Mutating a minibinder against a bacterial heme-binding protein

The surface this minibinder covers on its target, a bacterial heme-binding protein, is made mostly of helices and loops, with methionine and leucine side chains lying among charged and polar ones. The binder is helical and 74 residues long.

Target sequence: MRHICLGVVFVVLMSVHARAQGVVMQRNLSLPLAKAIAEATLAECKAKGFNTSVAVVDRSGQMMVLLRDENATPQTAEMARRKAYTARMYRIPTVDFQKRTAGDPARAGQLELTDILALSGGIPIQVGTDTIGGVGSAGSNLETDDACSRAGVGKVADLLK

Starting binder sequence: MFYKILASFDFSDMEQFRLIEAYKEVKRKVRANSNLSPSEAEAELRRELKEEFEELADLFEGDAFGRFRQALFA

The predicted pose of the binder on its target:
Amino acid sequence: MRHICLGVVFVVLMSVHARAQGVVMQRNLSLPLAKAIAEATLAECKAKGFNTSVAVVDRSGQMMVLLRDENATPQTAEMARRKAYTARMYRIPTVDFQKRTAGDPARAGQLELTDILALSGGIPIQVGTDTIGGVGSAGSNLETDDACSRAGVGKVADLLK
Amino acid sequence: MFYKILASFDFSDMEQFRLIEAYKEVKRKVRANSNLSPSEAEAELRRELKEEFEELADLFEGDAFGRFRQALFA
Repeated sequence: MRHICLGVVFVVLMSVHARAQGVVMQRNLSLPLAKAIAEATLAECKAKGFNTSVAVVDRSGQMMVLLRDENATPQTAEMARRKAYTARMYRIPTVDFQKRTAGDPARAGQLELTDILALSGGIPIQVGTDTIGGVGSAGSNLETDDACSRAGVGKVADLLK
Repeated sequence: MFYKILASFDFSDMEQFRLIEAYKEVKRKVRANSNLSPSEAEAELRRELKEEFEELADLFEGDAFGRFRQALFA
């Protein structure tokens, strides 16, 4: 029985490789996973005493989840989305993107791109080197929003293998 | 430069977001005017930003925004 199971796994892996010549295969967030990240992020900021908005975007930067605490300033929803988008597109925490771009003329144009927001609180969602989405938090302070988003990803770390 | 100077001030996330959005909107409007040379566009951007940020001044408390405007337009 173990040899049959190993044979089935091998055939499935070979089928994936064969189809990559005409199509590509990629990992994408499921909605349940995106919801788990968003809820954990919101809960972390709530535990720290803040009413925030949280957004999760997929590989394409499209919003999958938006949670806005009813006491969060409405503009925080768009800020959270853009922080998530920025972390996804540049594949680094938005605190690091801000540092990298703020004084570099060669990168100044990146700050002008649609939906980019170089403010702390965005964290990429990654499986190894593969960035499959982003999470963003807004409505607390710079340090806390970053910590909340890191905690949200950290809550599901075992699922991001 | 706008982003470098902005980063040197201790504005909240919301304040920075409002300033970034206002800056981008004014730049978009100036760039839509295709009759301007590069130097004319730079001068127009400076003029329009001064006016826009003057209109925003009432949304900010204390003197930090005044100091920011002085640094930006020095």

Every structure and every change in binding here is computed, not measured. Each variant is made from the incumbent, the best design so far, and compared with it. Mutations are always in the binder, and all residues named below with numbers of 73 or higher are the target's.

1. Problem: Tyr3 rests on the target's Leu111 and hydrogen-bonds to Glu112, while Phe53 makes no lasting target contact. Does mutating tyrosine 3 to tryptophan and phenylalanine 53 to glutamine make binding tighter or looser? Solution: Tighter, by prediction, and this variant becomes the incumbent. Trp3 keeps both contacts and also packs against Glu112, as do the binder's Tyr23 and Lys24, with Tyr23 adding a hydrogen bond. The larger ring plausibly helps, though neither mutation is tested alone.

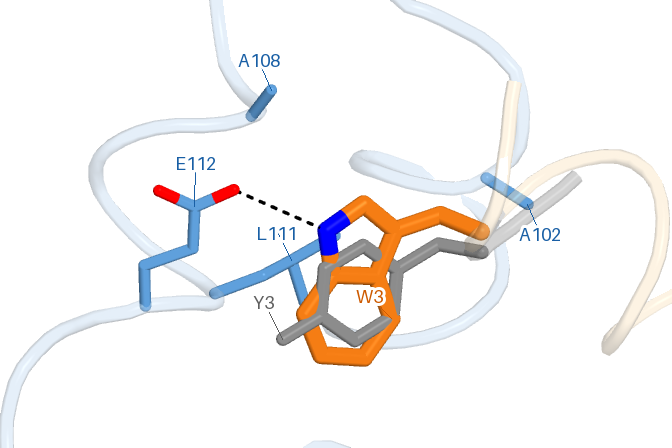
Tyrosine 3 to tryptophan, with the old side chain gray, the new one orange, and target residues Ala102, Ala108, Leu111 and Glu112 blue. Throughout, dashed lines are the polar contacts of just the one model drawn; the description keeps to bonds found in a majority of the models.

2. Problem: Ala7 grazes Ala102, and Lys27 forms a salt bridge with Glu112. Are alanine 7 to serine and lysine 27 to glutamate a good idea or a bad one? Solution: Bad; predicted binding drops steeply. No reliable bound structure emerges, so new contacts are unknown, but repulsion between Glu27 and Glu112 is a reasonable suspicion.

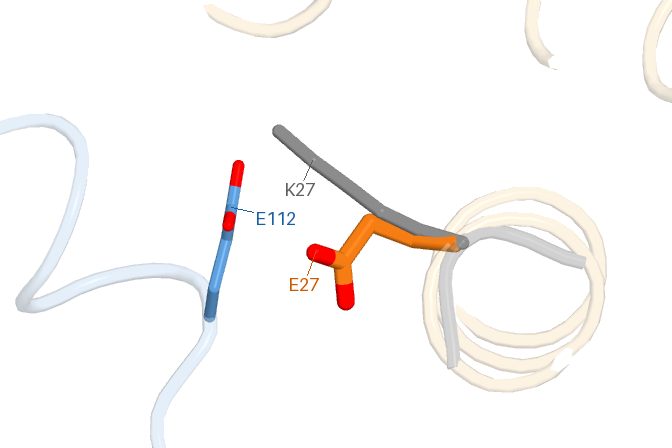
Lysine 27 to glutamate, beside the target's Glu112.

3. Problem: Lys27 pairs with Glu112, which Arg31 only brushes. In which direction do lysine 27 to asparagine and arginine 31 to leucine push binding? Solution: Far downward, in the model. Asn27 scarcely reaches Glu112, and Leu31 has no lasting partner. Removing positive charge around this acidic residue probably explains the loss.

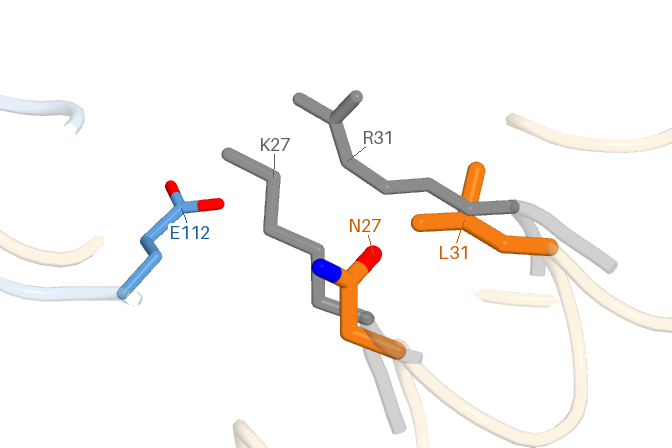
Lysine 27 to asparagine and arginine 31 to leucine, with the target's Glu112.

4. Problem: Ile20 lies against Leu117 and Leu119, and Glu21 forms a salt bridge with Arg82. Do isoleucine 20 to tyrosine and glutamate 21 to methionine improve binding? Solution: No, they make predicted binding much worse. The binder cannot be placed with confidence. Tyrosine may be too bulky for the leucine patch, and methionine cannot replace the charge pair.

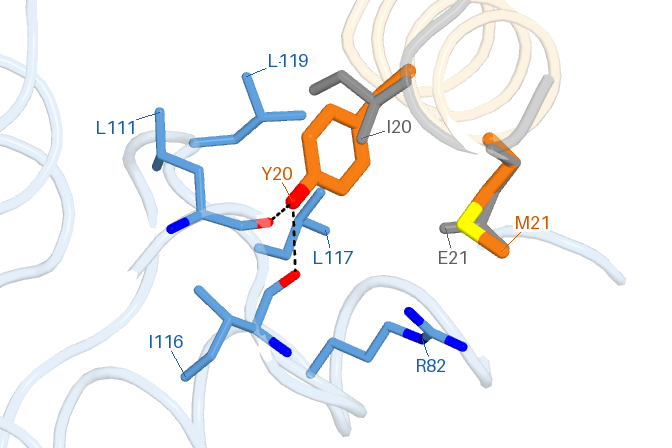
Isoleucine 20 to tyrosine and glutamate 21 to methionine, near the target's Arg82, Leu117 and Leu119.

5. Problem: Lys4 touches Gly103, while Lys24 hydrogen-bonds to the backbone of Leu111, Leu113 and Ile116. With lysine 4 to glutamine and lysine 24 to tyrosine, does the variant bind more tightly or more loosely than the incumbent? Solution: Far more loosely, by prediction. Its bound position is uncertain. Lysine's ammonium group can serve several backbone carbonyls at once, which tyrosine probably cannot imitate.

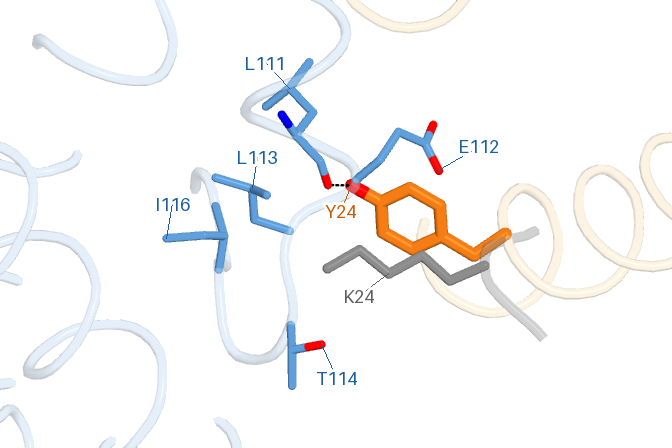
Lysine 24 to tyrosine, near the target's Leu111, Leu113 and Ile116.

6. Problem: Met14 lies across the target's Thr73, Gln75 and Met79, and Lys27 pairs with Glu112. Methionine 14 to histidine with lysine 27 to asparagine: good idea or bad? Solution: Bad; computed affinity drops. His14 touches only Gln75, with a hydrogen bond, and Asn27 hydrogen-bonds to Glu112. These bonds apparently do not repay the lost packing and salt bridge.

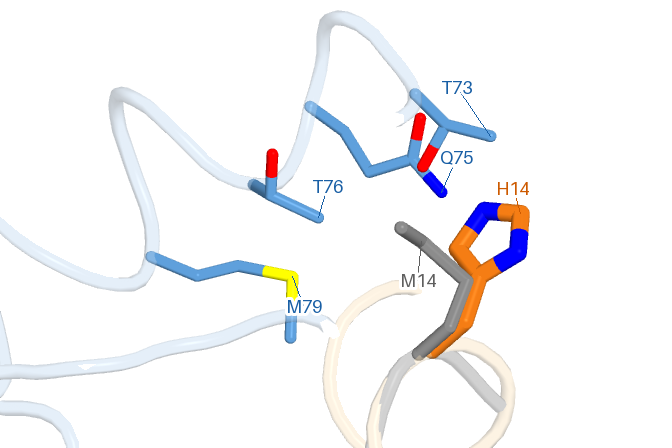
Methionine 14 to histidine, near the target's Thr73, Gln75 and Met79.

7. Problem: Phe17 sits against Met79 and Leu117, and Glu21 pairs with Arg82. Which way do phenylalanine 17 to threonine and glutamate 21 to aspartate push binding? Solution: Sharply downward, as modelled. Both new residues keep the same partners, so the contacts alone do not explain it. Smaller side chains may fill the interface less well.

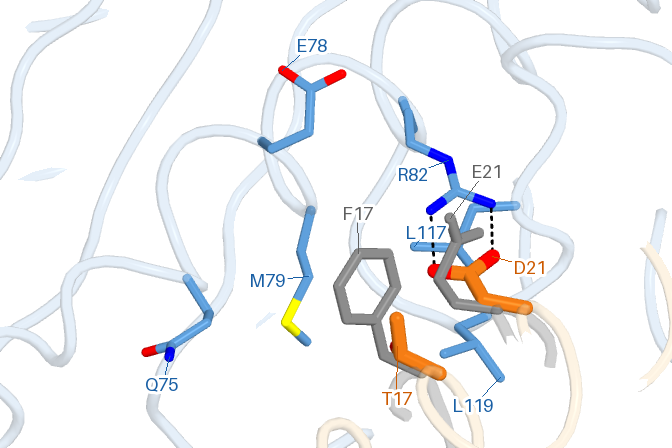
Phenylalanine 17 to threonine and glutamate 21 to aspartate, near the target's Met79, Arg82 and Leu117.

8. Problem: Trp3 covers Leu111 and Glu112, and Phe17 meets Met79 and Leu117. Do tryptophan 3 to asparagine and phenylalanine 17 to tyrosine improve binding? Solution: No, it is predicted to be much worse. No trustworthy complex results. Losing the large ring, bringing a hydroxyl into a nonpolar contact, or both could be responsible.

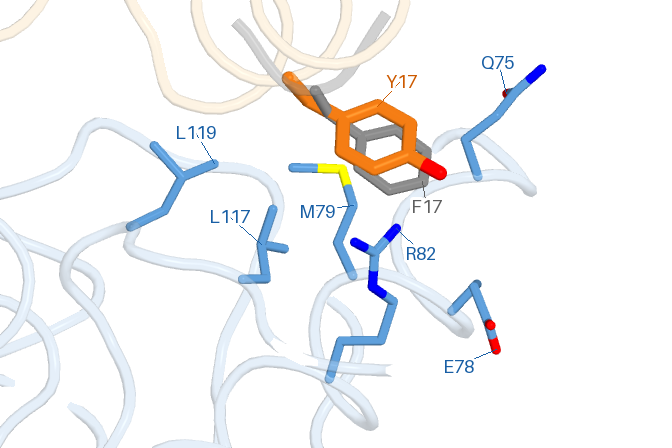
Phenylalanine 17 to tyrosine, near the target's Met79, Arg82 and Leu117.

9. Problem: Ala7 grazes Ala102, while Asp13 touches Met79 and Leu142 and pairs with Lys83, close to the like-charged Asp145. Do alanine 7 to tyrosine and aspartate 13 to glutamate tighten or loosen binding? Solution: They tighten predicted binding greatly, giving a new incumbent. Tyr7 lies against Gln98 and Ala102 and hydrogen-bonds to the backbone of Ala118. Glu13 keeps the old neighbors, reaches Ala138 and hydrogen-bonds to the backbone of Gly139. Both longer side chains seem to span gaps, though their shares of the gain are unknown.

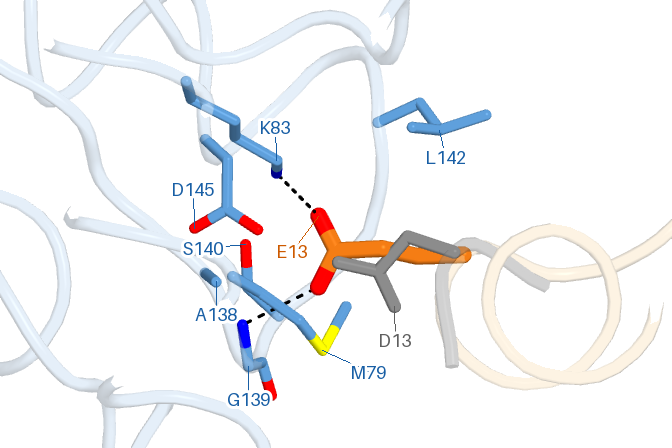
Aspartate 13 to glutamate, near the target's Lys83, Ala138, Gly139 and Asp145.

10. Problem: Met1 brushes Ala102 and Ala108, and Gln16 rests on Leu119. Are methionine 1 to threonine and glutamine 16 to methionine a good idea or a bad one? Solution: Bad; expected affinity falls. Thr1 skims only Ala102, and Met16 still rests on Leu119. Such small changes in contact offer no clear explanation.

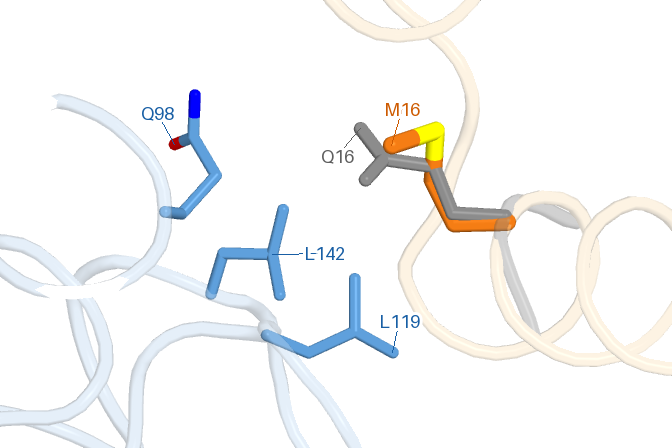
Glutamine 16 to methionine, near the target's Gln98, Leu119 and Leu142.

11. Problem: Met1 lightly touches Ala102 and Ala108, and Lys27 pairs with Glu112. In which direction do methionine 1 to serine and lysine 27 to arginine push binding? Solution: Nowhere much; predicted binding holds about steady, and the incumbent stays. Ser1 has no lasting contact, while Arg27 preserves the packing and salt bridge. This suggests that the first residue matters little and that either positive side chain serves at position 27.

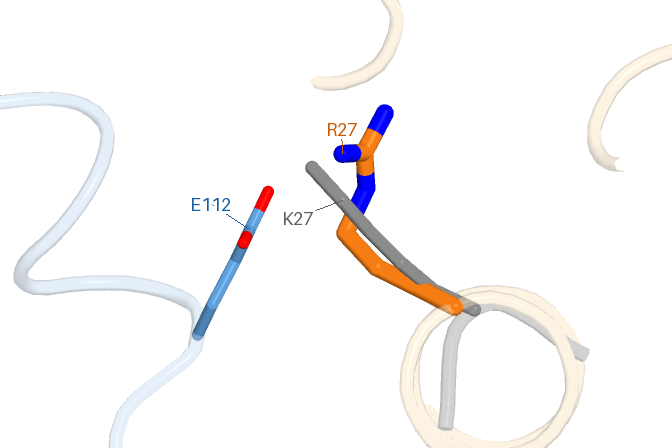
Lysine 27 to arginine, beside the target's Glu112.

12. Problem: Trp3 covers Leu111 and Glu112, and Ile20 meets Leu117 and Leu119. Do tryptophan 3 to asparagine and isoleucine 20 to tryptophan improve binding? Solution: No, computed binding is far weaker. Asn3 touches Leu111 and hydrogen-bonds to the backbone of Thr101. Trp20 leaves both its leucine partners for Leu111, and the binder's Tyr23 and Lys24 lose contact with Glu112. The bulky ring may not fit where isoleucine does.

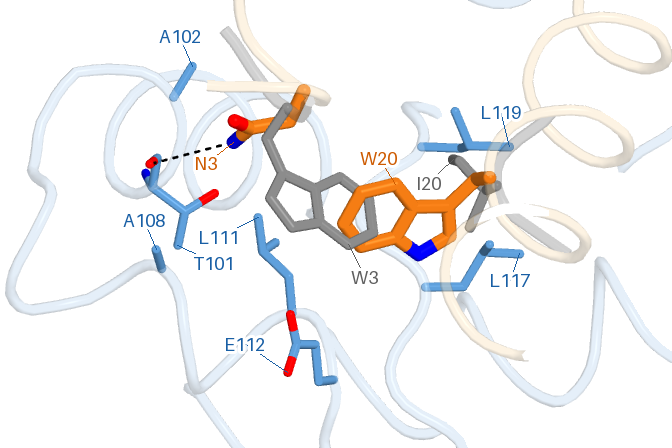
Tryptophan 3 to asparagine and isoleucine 20 to tryptophan, near the target's Thr101, Leu111, Leu117 and Leu119.

13. Problem: Phe17 meets Met79 and Leu117. Lys24, close to the like-charged Arg82, touches Glu112 and hydrogen-bonds to the backbone of Leu113 and Ile116. Is binding tighter or looser after phenylalanine 17 to methionine and lysine 24 to glutamate? Solution: Much looser, by prediction. Met17 keeps the same partners. Glu24 gains a salt bridge with Arg82, but Glu21 loses its own, and the backbone bonds at position 24 vanish. Glutamate cannot donate those bonds, which probably matter more than relief from repulsion.

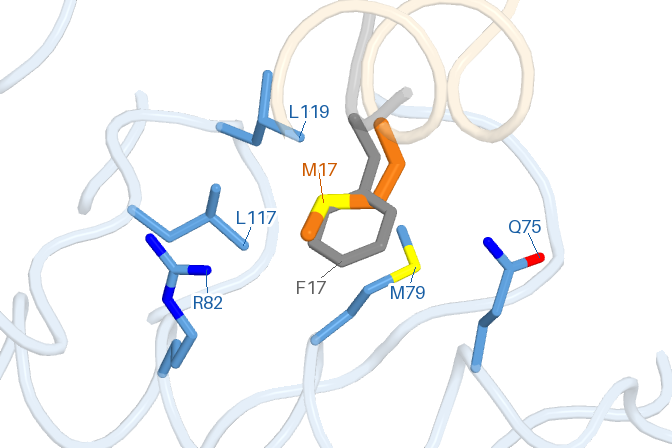
Phenylalanine 17 to methionine, near the target's Met79, Arg82 and Leu117.

14. Problem: Tyr7 contacts Gln98, Ala102 and the backbone of Ala118, and Phe17 meets Met79 and Leu117. Tyrosine 7 to glutamate with phenylalanine 17 to methionine: good idea or bad? Solution: Bad; modelled affinity plunges. Glu7 retains only Ala102, while Met17 keeps both partners. The lost tyrosine contacts are a likely cause, though methionine may also be a poor substitute for a rigid ring.

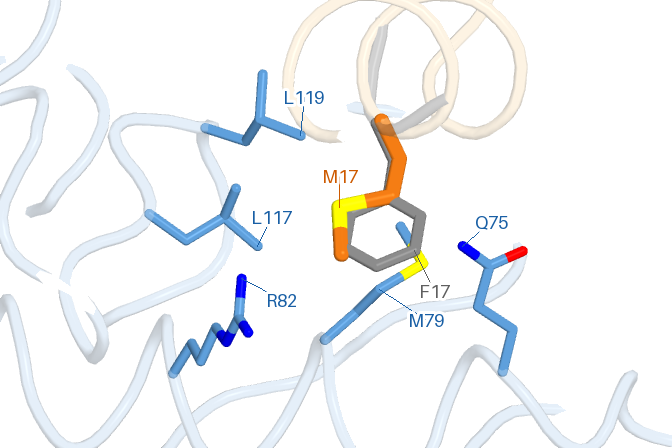
Phenylalanine 17 to methionine, with the target's Gln75, Met79, Leu117 and Leu119.

15. Problem: Tyr7 reaches past Gln98 and Ala102 to Ala118, and Met14 spans the target's Thr73, Gln75 and Met79. Which way do tyrosine 7 to isoleucine and methionine 14 to isoleucine push binding? Solution: Steeply downward, in the prediction. Ile7 keeps the packing partners but loses the Ala118 hydrogen bond, and Ile14 loses Thr73. The binder's Trp3 and Tyr23 part from Glu112, although Gln16 gains a hydrogen bond to Gln98. Shorter, branched side chains probably lack the necessary reach.

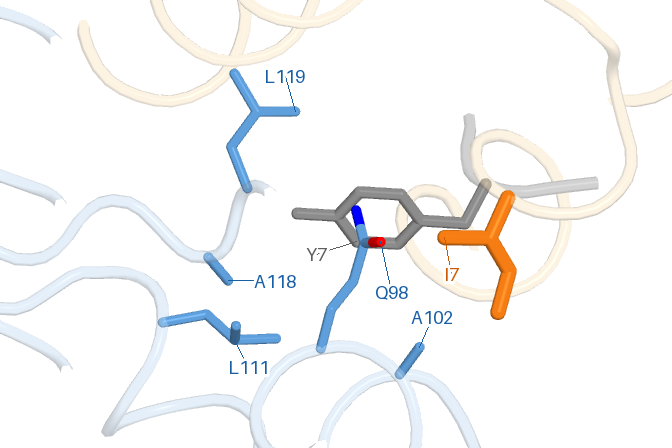
Tyrosine 7 to isoleucine, near the target's Gln98, Ala102 and Ala118.

16. Problem: Gln16 rests on Leu119, and Lys24 holds Glu112 and the backbone of Leu113 and Ile116. Do glutamine 16 to methionine and lysine 24 to glutamine improve binding? Solution: No, predicted binding is much worse. Met16 stays on Leu119, while Gln24 trades lysine's contacts for a hydrogen bond to Arg82. Variant 10 also carries Met16 and loses less, which points toward the missing lysine.

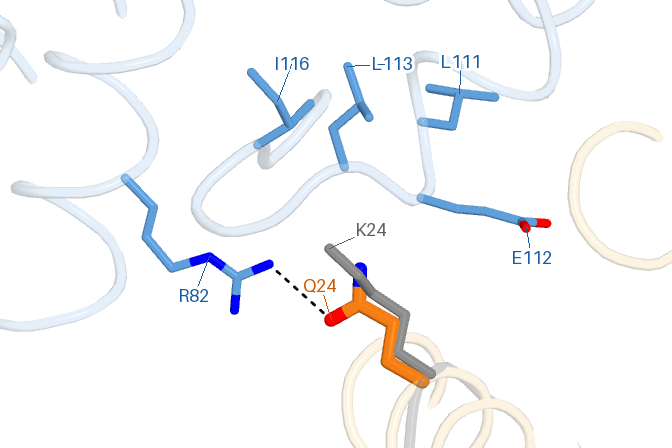
Lysine 24 to glutamine, near the target's Arg82, Leu113 and Ile116.

17. Problem: Trp3 covers Leu111 and Glu112, and Lys24 bonds to the loop at Leu113 and Ile116. With tryptophan 3 to valine and lysine 24 to isoleucine, is binding tighter or looser than the incumbent's? Solution: Far looser, as computed. Val3 touches Ala102 instead, and Ile24 meets Leu111 and Glu112 without hydrogen bonds. Ile20 loses Leu117 and Tyr23 loses Glu112, though Arg28 bonds to the Glu112 backbone. Nonpolar contact seems unable to replace lysine's grip, and losing tryptophan may add to the cost.

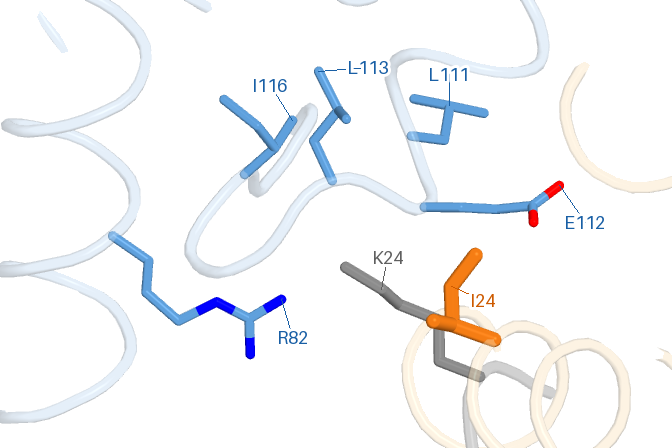
Lysine 24 to isoleucine, near the target's Leu111, Glu112, Leu113 and Ile116.

18. Problem: Glu13 contacts Met79, Lys83, Ala138, Gly139 and Leu142, and Ile20 meets Leu117 and Leu119. Are glutamate 13 to aspartate and isoleucine 20 to valine a good idea or a bad one? Solution: Bad; predicted affinity falls sharply. Asp13 keeps the salt bridge and backbone hydrogen bond but loses Ala138, and Val20 has no lasting target contact. Each side chain is just one carbon smaller, which suggests that one or both sites demand a close fit.

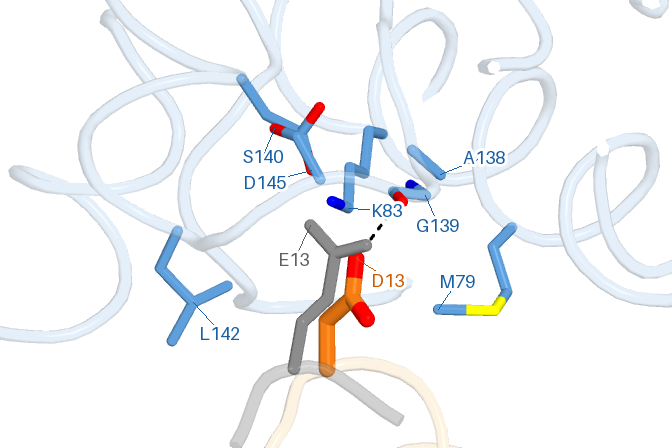
Glutamate 13 to aspartate, near the target's Lys83, Ala138, Gly139 and Leu142.

The best design overall is variant 9, which has a confidently modelled interface and is predicted to bind far better than the start. It carries tyrosine 3 to tryptophan, alanine 7 to tyrosine, aspartate 13 to glutamate and phenylalanine 53 to glutamine.

Final binder sequence: MFWKILYSFDFSEMEQFRLIEAYKEVKRKVRANSNLSPSEAEAELRRELKEEQEELADLFEGDAFGRFRQALFA

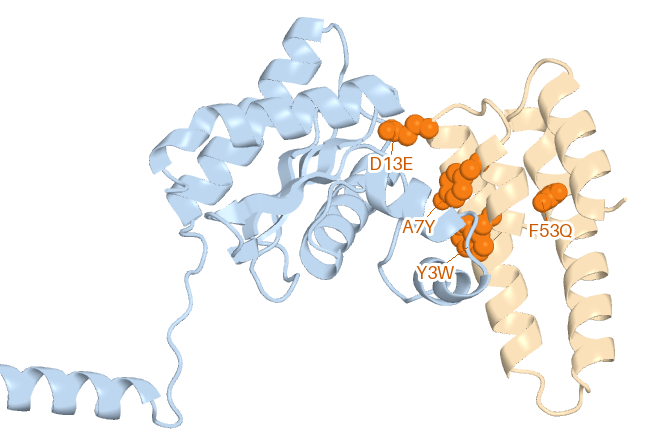
The whole final complex, with the target pale blue, the binder pale orange and the side chains that differ from the start as orange spheres.

Because the mutations come in pairs, what this target wants at any single position is an inference. On the binder's first helix, the predictions favor large aromatics: tryptophan at 3 against Leu111 and Glu112, and tyrosine at 7 reaching the Ala118 backbone. On the second helix, they favor a closely fitted nonpolar set of Met14, Phe17 and Ile20 over the target's Met79, Leu117 and Leu119, with Gln16 alongside.

Around that center, they favor glutamates at binder positions 13 and 21 for Lys83 and Arg82, and lysine at 24 for the backbone of Leu113 and Ile116. The target's Glu112 is best attended by Tyr23, Arg31 and either lysine or arginine at 27. The predictions argue against removing positive charge there, replacing Lys24 or Phe17, enlarging or shrinking Ile20, and giving up the rings at 3 and 7.